The target was mitochondrial 3-hydroxyisobutyryl-CoA hydrolase from Acrobeloides nanus.

Target sequence: MDSSYNLNSETCLISEVDNKRVIQLNRPNVMNAFDGHMIIKMQQCLESWNKDPNVDLVIIKGNHKAFCSGGDVLDLTGAAKKGDITRYKNFIKLMHSVKSFSKPYIALIDGLTMGGGCGLALNGPFVVATERTLLSMPETSIGFYPDSGSAHFFKGNFGLFLGLTGFRLKGADVFHAGLATHYASFI

Starting minibinder: MIKITYEEFAEILEEVAEGIPEEIKKAIYEAFKEVASLPGRDYYDIINESFELVAEHFGLDPDDDFNEDVLMIRYYTMKVIQIAKVRGELEAN

Structure prediction before any mutation:
Amino acid sequence: MDSSYNLNSETCLISEVDNKRVIQLNRPNVMNAFDGHMIIKMQQCLESWNKDPNVDLVIIKGNHKAFCSGGDVLDLTGAAKKGDITRYKNFIKLMHSVKSFSKPYIALIDGLTMGGGCGLALNGPFVVATERTLLSMPETSIGFYPDSGSAHFFKGNFGLFLGLTGFRLKGADVFHAGLATHYASFI
Amino acid sequence: MIKITYEEFAEILEEVAEGIPEEIKKAIYEAFKEVASLPGRDYYDIINESFELVAEHFGLDPDDDFNEDVLMIRYYTMKVIQIAKVRGELEAN
């Protein structure tokens, strides 16, 4: 881990408001791409909060420019080239934890939402798009195509279609296509 | 300095997304070359400053969250630099 870059930064900001928990993805210089550390942190939070009687719901968000641009290629692909598939396995576990979370899990996909970032949102029951939402699964967004596992985490055949074609949906189209469950405007 | 050729860099960009206009690919490459040759830039400085140069080149506001071109250029710039670095094709940094 680069010592100067990571000494004072939190890549997942966790906050509490009464019985609500908020995960804010916080790597703005890479459009909130997630690395192995963020995967583990989110997994630990979801496991703990799923069983905590003081937690009623979870909100996951980014910033207005990006919700999540997918996996950090440097971190996730670098480990895989060395034969270390732990980060991939942890990502799959995280996607399962999102899908099976027993309480409301609300993804605020304000801004760019790409690849594995779609998995963090679309595997949950509540997805709020905005006029800034730009959602896509480019063919290479999941790192390297030999793991077609991303299709396991997206709803139905439409998720597979987005993954194979790289089609982009913007703003209200994400809601009208049935990928977002809600639409909010910040204009 | 940097060793990656435009042709190698453009191939990476086409892996990121098909059909990126040639003028966008060239602008990203030239911005990357310029920024990566400067001393004291870390990996994230290179990504962000390269994107800002590309935005300036096209007369785009880099903070325009509603402009699809701005968002996609930022995404392309980030991904190509990440992939080049992973593949060992980015040795100036």
């Amino acid at each position: 881990m680069d010592s100067s870059y990571n000494l004072n930064s939190e890549t997942c900001l966790i906050s509490e408001v009464d019985n609500k928990r908020v995960i804010q993805l916080n790597r703005p210089n890479v459009m909130n791409a997630f690395d192995g550390h963020m995967i583990i942190k989110m997994q630990q939070c979801l496991e703990s909060w799923n069983k905590d009687p003081n937690v009623d719901l979870v909100i996951i968000k980014g910033n207005h420019k990006a919700f999540c641009s997918g996996g950090d290629v440097l971190d996730l692909t670098g480990a895989a080239k060395k034969g270390d598939i732990t980060r991939y396995k942890n990502f799959i576990k995280l996607m399962h934890s999102v899908k099976s979370f027993s309480k409301p899990y609300i993804a605020l996909i304000d801004g760019l939402t790409m690849g594995g970032g779609c998995g963090l949102a679309l595997n949950g029951p509540f997805v709020v798009a905005t006029e800034r939402t730009l959602l896509s699964m480019p063919e290479t967004s999941i790192g390297f195509y030999p793991d077609s596992g991303s299709a396991h985490f997206f709803k139905g055949n439409f998720g597979l279609f987005l993954g194979l074609t790289g089609f982009r949906l913007k703003g209200a189209d994400v809601f009208h296509a049935g990928l977002a469950t809600h639409y909010a405007s910040f204009i | 300095m940097i060793k990656i050729t435009y042709e190698e860099f453009a191939e990476i960009l086409e892996e990121v997304a098909e059909g990126i206009p040639e003028e966008i690919k060239k602008a990203i490459y030239e911005a990357f070359k310029e920024v990566a040759s400067l001393p004291g830039r870390d990996y994230y400085d290179i990504i962000n400053e390269s994107f800002e140069l590309v935005a300036e080149h096209f007369g785009l506001d880099p903070d325009d969250d509603f402009n699809e071109d701005v968002l996609m250029i930022r995404y392309y710039t980030m991904k190509v630099i990440q992939i080049a670095k992973v593949r060992g094709e980015l040795e100036a940094n």

All structures and binding outcomes described here were computed rather than measured.

## Trial 1: D65E/L71I

The D65E/L71I swaps seemed to help predicted binding. The starting binder had no reliable placement on the target, but this variant settled into one. Its loop residue E65 hydrogen-bonded to target H64 and lay against H64 and K65, while I71 in helix 4 met the target's strand residues L112 and L134. Glutamate's longer reach and isoleucine's fit against two leucines could each have contributed. The variant became the template, the best design so far, on which further swaps were made.

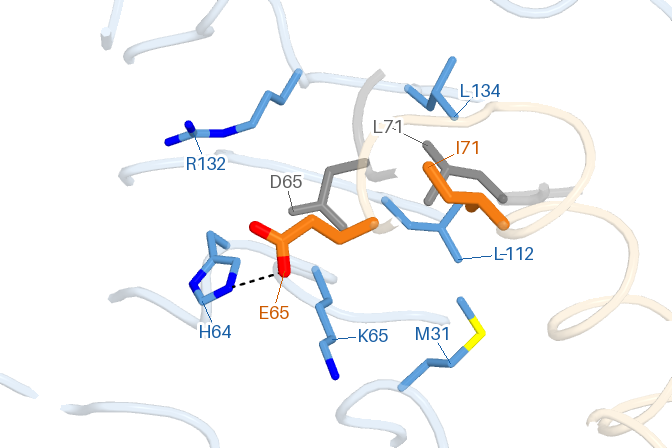
D65E/L71I near target H64, K65, L112 and L134, with old side chains gray, new ones orange and target residues blue. Here and below, any dashes link polar atoms that lie close in one sampled model; some don't hold up in repeat predictions, and the text doesn't count them.

## Trial 2: I47F/E65D

Once I47F/E65D was adopted, the binder was predicted to bind far more loosely. I47 in helix 3 had made no consistent target contact, whereas E65 had bonded to target H64. The variant had no dependable pose, and either the bulkier ring or the shorter acid could have been responsible. The template was kept.

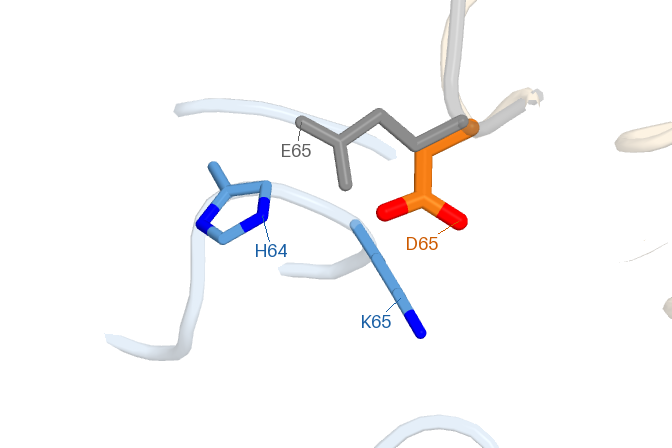
E65D beside target H64 and K65, with the variant overlaid on the earlier pose.

## Trial 3: Y75W/Q82L

With Y75W/Q82L, the modelled association deteriorated sharply. In the template's helix 4, Y75 rested on target S69, L112 and M114, and Q82 on V73. The variant could not be placed with confidence. Tryptophan may have crowded the tyrosine's site, or leucine may have removed a useful polar group. Both swaps were dropped.

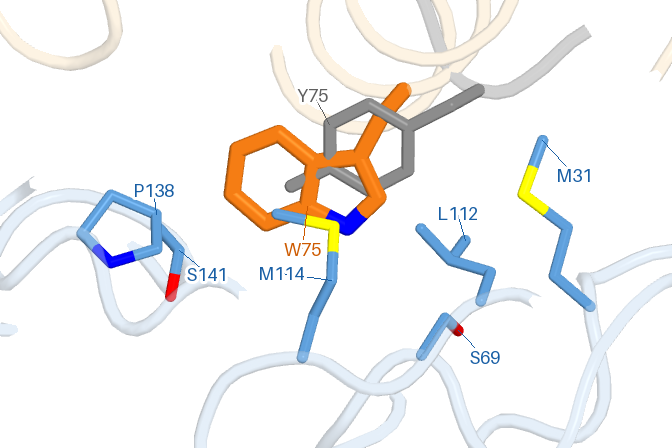
Y75W among target M31, S69, L112 and M114.

## Trial 4: D63Q/V86F

With D63Q/V86F, the binder was predicted to grip the target much worse. Its loop residue D63 had no regular partner, but V86 in helix 4 nestled among target V73, L74, T77 and K81. A phenyl ring may have been too large there, although the loop swap could also explain the loss of a defined pose. Neither was retained.

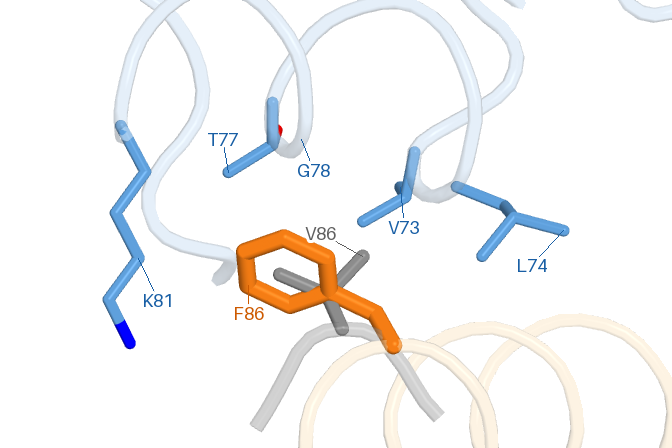
V86F among target V73, L74, T77, G78 and K81.

## Trial 5: Y43F/E65Q

Y43F/E65Q seemed to hurt predicted binding badly. Y43 in helix 3 had leaned on target L74, and E65 on H64 and K65. The swaps removed a hydroxyl from the first and a negative charge from the second, and the binder's placement became uncertain. The two effects could not be separated, and the template stayed.

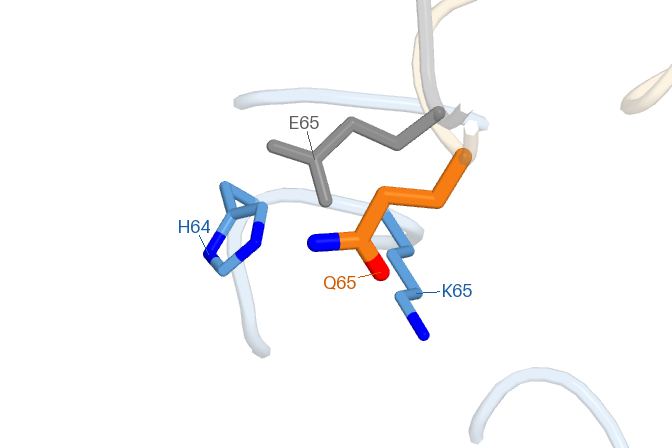
E65Q beside target H64 and K65, with the variant superimposed on the earlier pose.

## Trial 6: E15A/R74Q

Once E15A/R74Q was adopted, the binder was expected to bind far more tightly. In helix 1, E15 had formed a backbone hydrogen bond with target T140, whereas A15 only grazed I142. In helix 4, Q74 kept the arginine's contact with target M31 and added a hydrogen bond to K65.

Target K65 also gained a bond to the backbone of binder P62 and a contact with I71, while losing its packing against E65. Farther along helix 4, L90 reached target K81. Replacing a positive charge beside a lysine with a neutral hydrogen-bond acceptor plausibly helped, though A15 may have shared the credit. This variant became the template.

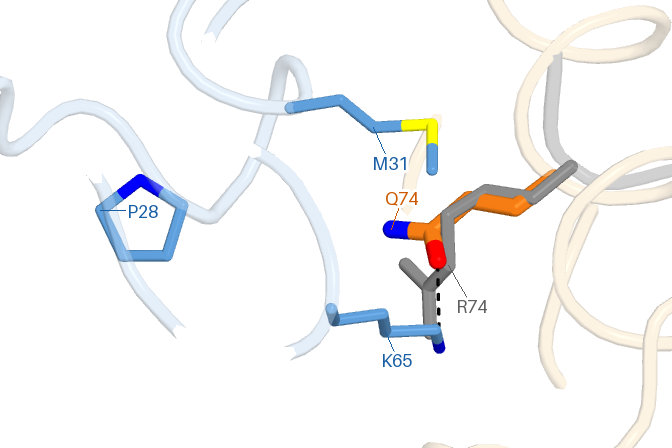
R74Q near target P28, M31 and K65.

## Trial 7: Y75L/E89K

With Y75L/E89K, the computed association deteriorated greatly, and no clear pose remained. Leucine offered less surface than Y75 had laid over target S69, L112 and M114. At the far end of helix 4, E89 had brushed target K82, so a lysine there risked repulsion. Either could have mattered, and both were discarded.

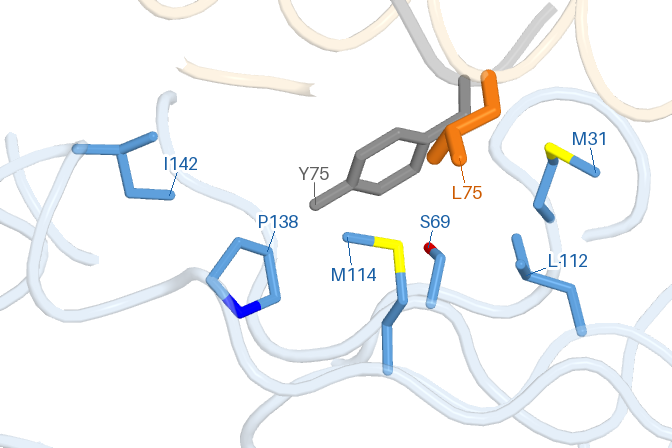
Y75L among target M31, S69, L112 and M114.

## Trial 8: Q82Y

With Q82Y, the binder was predicted to grip the target far worse. Q82 had sat against target V73, and this swap alone left the complex without a trustworthy arrangement. A rigid aromatic ring apparently fitted poorly where a slender amide had been. The template was unchanged.

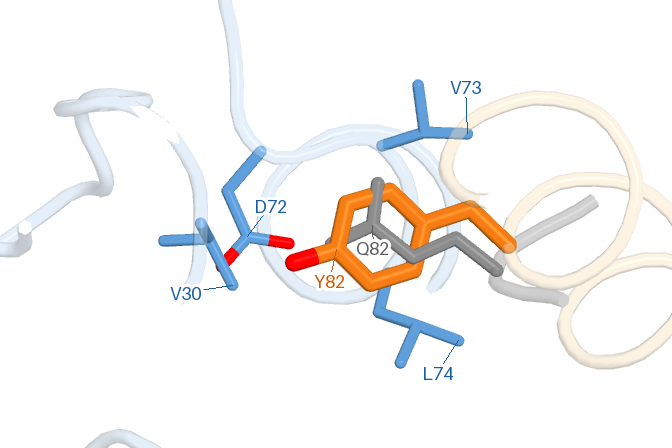
Q82Y near target V30, D72, V73 and L74.

## Trial 9: Q82M

Q82M seemed to do large harm to predicted binding. Methionine touched target L74 as well as V73, but the binder shifted. Its I4, F9 and L13 met target Y88, T77 and V73, respectively, while the P62 bond to target K65, the V86 contact with L74 and the L90 contact with K81 disappeared. Since methionine is close to glutamine in size, the result suggested that the polar amide helped set the binder's position. The swap was rejected.

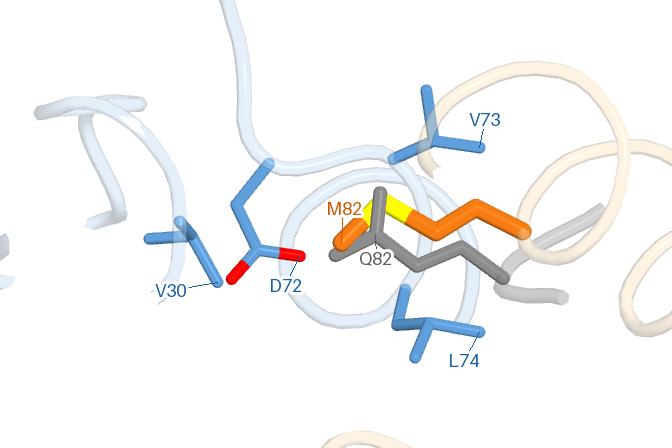
Q82M near target V30, D72, V73 and L74.

## Trial 10: K79R/Q82L

Once K79R/Q82L was adopted, the binder was modelled as binding much more loosely, with no settled pose. K79 in helix 4 had hydrogen-bonded to the backbone of target G71, a bond that arginine's broader tip might not reproduce. However, Q82 had again lost its amide beside target V73, so arginine could not be singled out. The template stood.

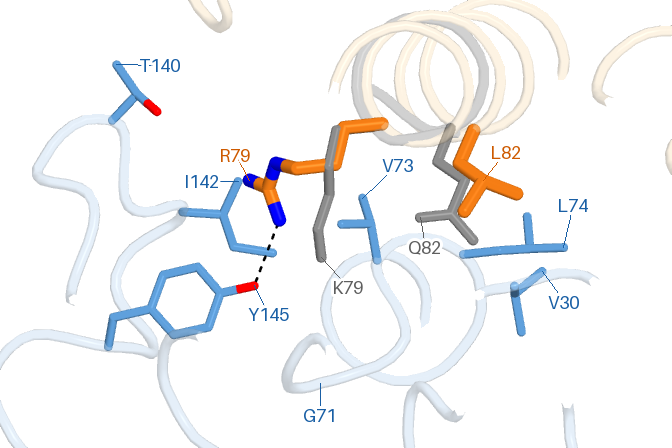
K79R/Q82L near target G71, V73, L74 and I142.

## Trial 11: E65D

With E65D, the predicted association seemed to hold. In this template, E65 only skimmed target H64, K65 and R132. D65 hydrogen-bonded to H64 and packed against H64 and K65, yet the closer contact brought no clear benefit. Either acid therefore served in this background, which cast some suspicion on I47F in trial 2. E65 was retained.

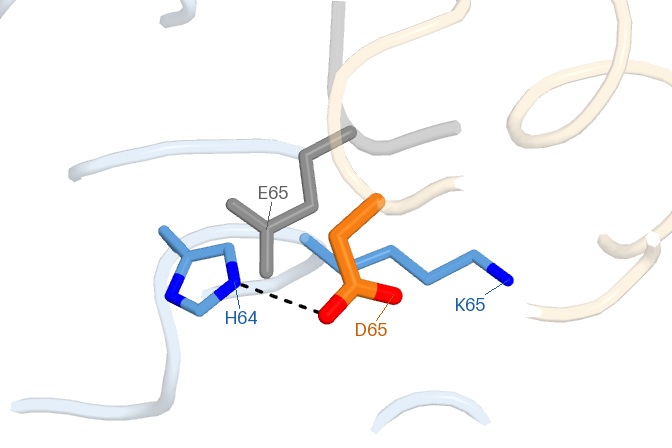
E65D beside target H64 and K65.

## Trial 12: N48Q/I71E

With N48Q/I71E, the binder was expected to grip the target far worse, and its pose became unreliable. N48 in helix 3 had only lightly touched target N29, while I71 had packed against K65 and L112. Pressing a carboxylate against leucine seemed the likelier cost, although that swap was not tested alone. Neither was carried forward.

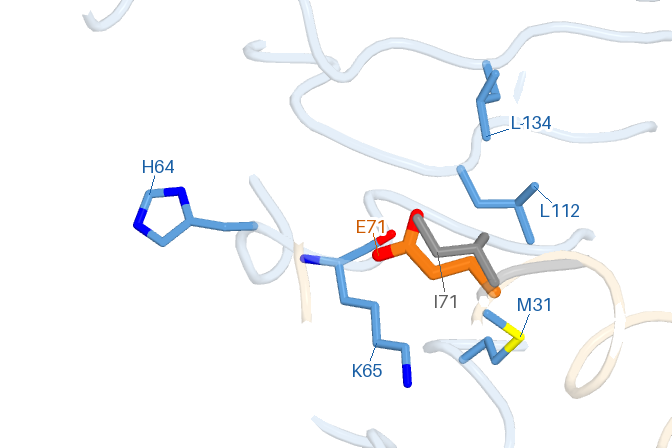
I71E near target K65, L112 and L134, with the variant overlaid on the earlier pose.

## Trial 13: P62V/D64N

P62V/D64N seemed to hurt predicted binding severely. The binder's loop had engaged target K65 through the P62 backbone and, faintly, through D64. Neither replacement kept a lasting contact, though E65 now rested on target H64. Proline may have held the backbone in a bonding geometry, and the aspartate's charge may have attracted the lysine. The template was kept.

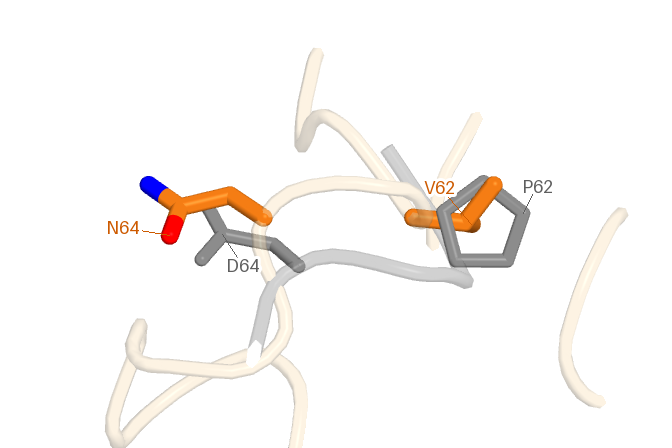
P62V/D64N, with no target residue near enough to be drawn.

## Trial 14: E89R

Once E89R was adopted, the binder was predicted to bind more loosely. E89 had lain at the fringe of target K82, whereas R89 found no stable partner, and neighbouring L90 lost its contact with target K81. A positive charge facing two lysines probably pushed this end of helix 4 away. The swap was dropped.

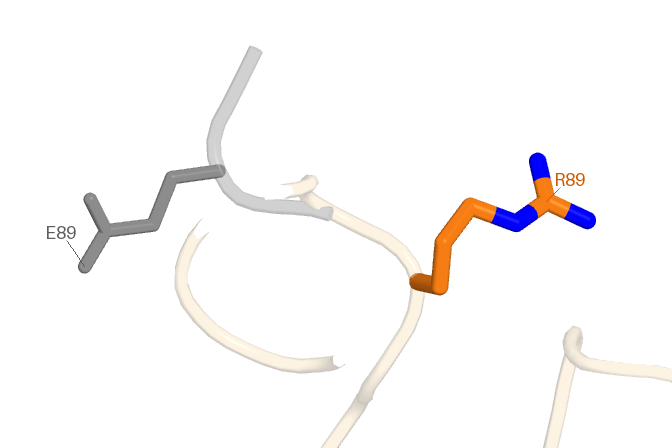
E89R, with the old binder laid onto the new pose and no target residue close enough to show.

## Trial 15: Y44H/Q74M

With Y44H/Q74M, the modelled association deteriorated steeply, leaving no convincing pose. Y44 in helix 3 had covered target V30, and Q74 had touched M31 while bonding to K65. Histidine offered a smaller ring and methionine lacked the amide oxygen, so either site could have suffered. The template remained.

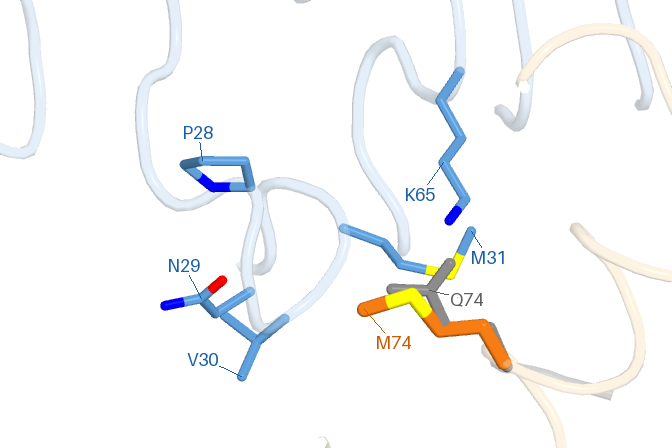
Q74M near target P28, N29, V30, M31 and K65.

## Trial 16: Y43D

With Y43D, the binder was predicted to grip the target better. Aspartate touched target L74 just as tyrosine had, so that contact did not explain the gain. Elsewhere, binder Y44 came to rest on target D72, Q82 hydrogen-bonded to D72, and V86 packed against T77. The smaller side chain may have let helices 3 and 4 seat more closely. This variant became the template.

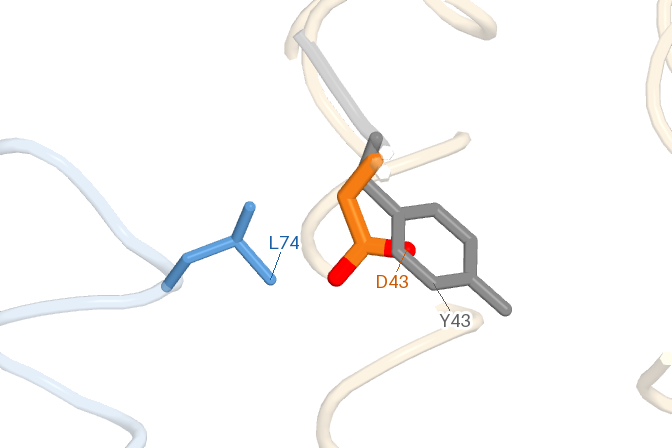
Y43D beside target L74.

## Trial 17: Q74V

Q74V seemed to hurt predicted binding greatly. Valine still touched target M31 but could not hydrogen-bond to K65. Binder Q82 also lost its bond to target D72, and a new bond from E65 to H64 did not compensate. Nonpolar contact alone appeared insufficient at binder position 74, and the swap was rejected.

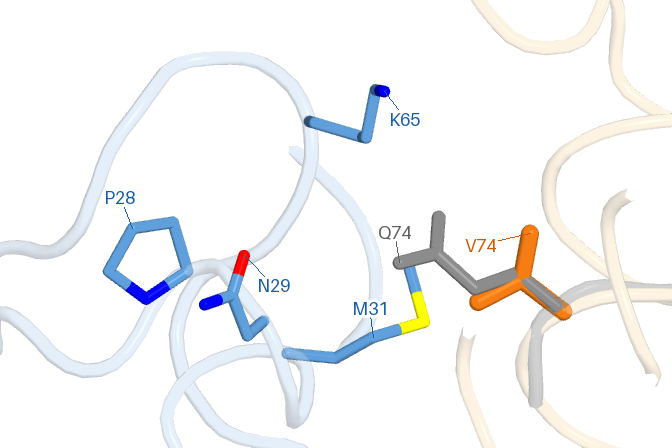
Q74V near target P28, N29, M31 and K65.

## The resulting design

The best design was the template from trial 16, carrying E15A/Y43D/D65E/L71I/R74Q. It had a confidently modelled interface and far better predicted binding than the start.

Final sequence: MIKITYEEFAEILEAVAEGIPEEIKKAIYEAFKEVASLPGRDDYDIINESFELVAEHFGLDPDDEFNEDVIMIQYYTMKVIQIAKVRGELEAN

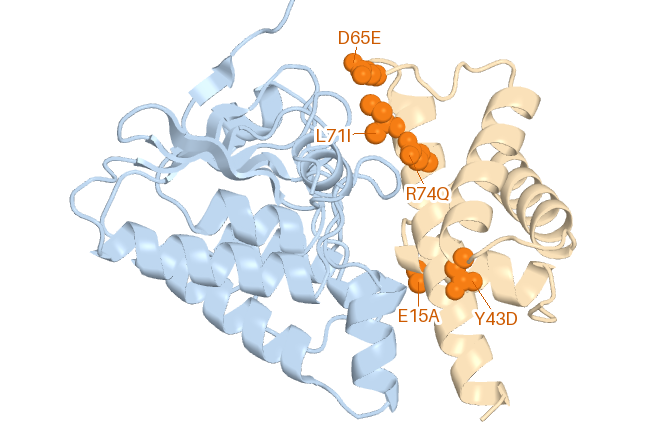
The whole final complex, with the target pale blue, the binder pale orange and side chains that differ from the start as orange spheres.

The predictions favored an interface carried by helix 4, with two glutamines best supported by single swaps: Q74, bonding to target K65, and Q82, bonding to D72 beside V73 and L74. Paired swaps gave weaker support for nonpolar I71 against target L112 and L134, aromatic Y75 over S69, L112 and M114, compact V86 against the helix bearing V73 and T77, and K79 at the G71 backbone.

Around this core, the models favored aspartate over tyrosine at binder position 43 and accepted either acid at 65. They also supported an acid at 89, which formed a salt bridge with target K82, and, less certainly, Y44 against target V30 and D72 and the loop's P62 and D64 near K65. Binder E68 paired with target R168 and K170 but was never varied. The changes to avoid, by these predictions, were nonpolar or aromatic replacements at 82, loss of the amide at 74, positive charge at 89 and, more tentatively, charge at 71 or extra bulk at 86.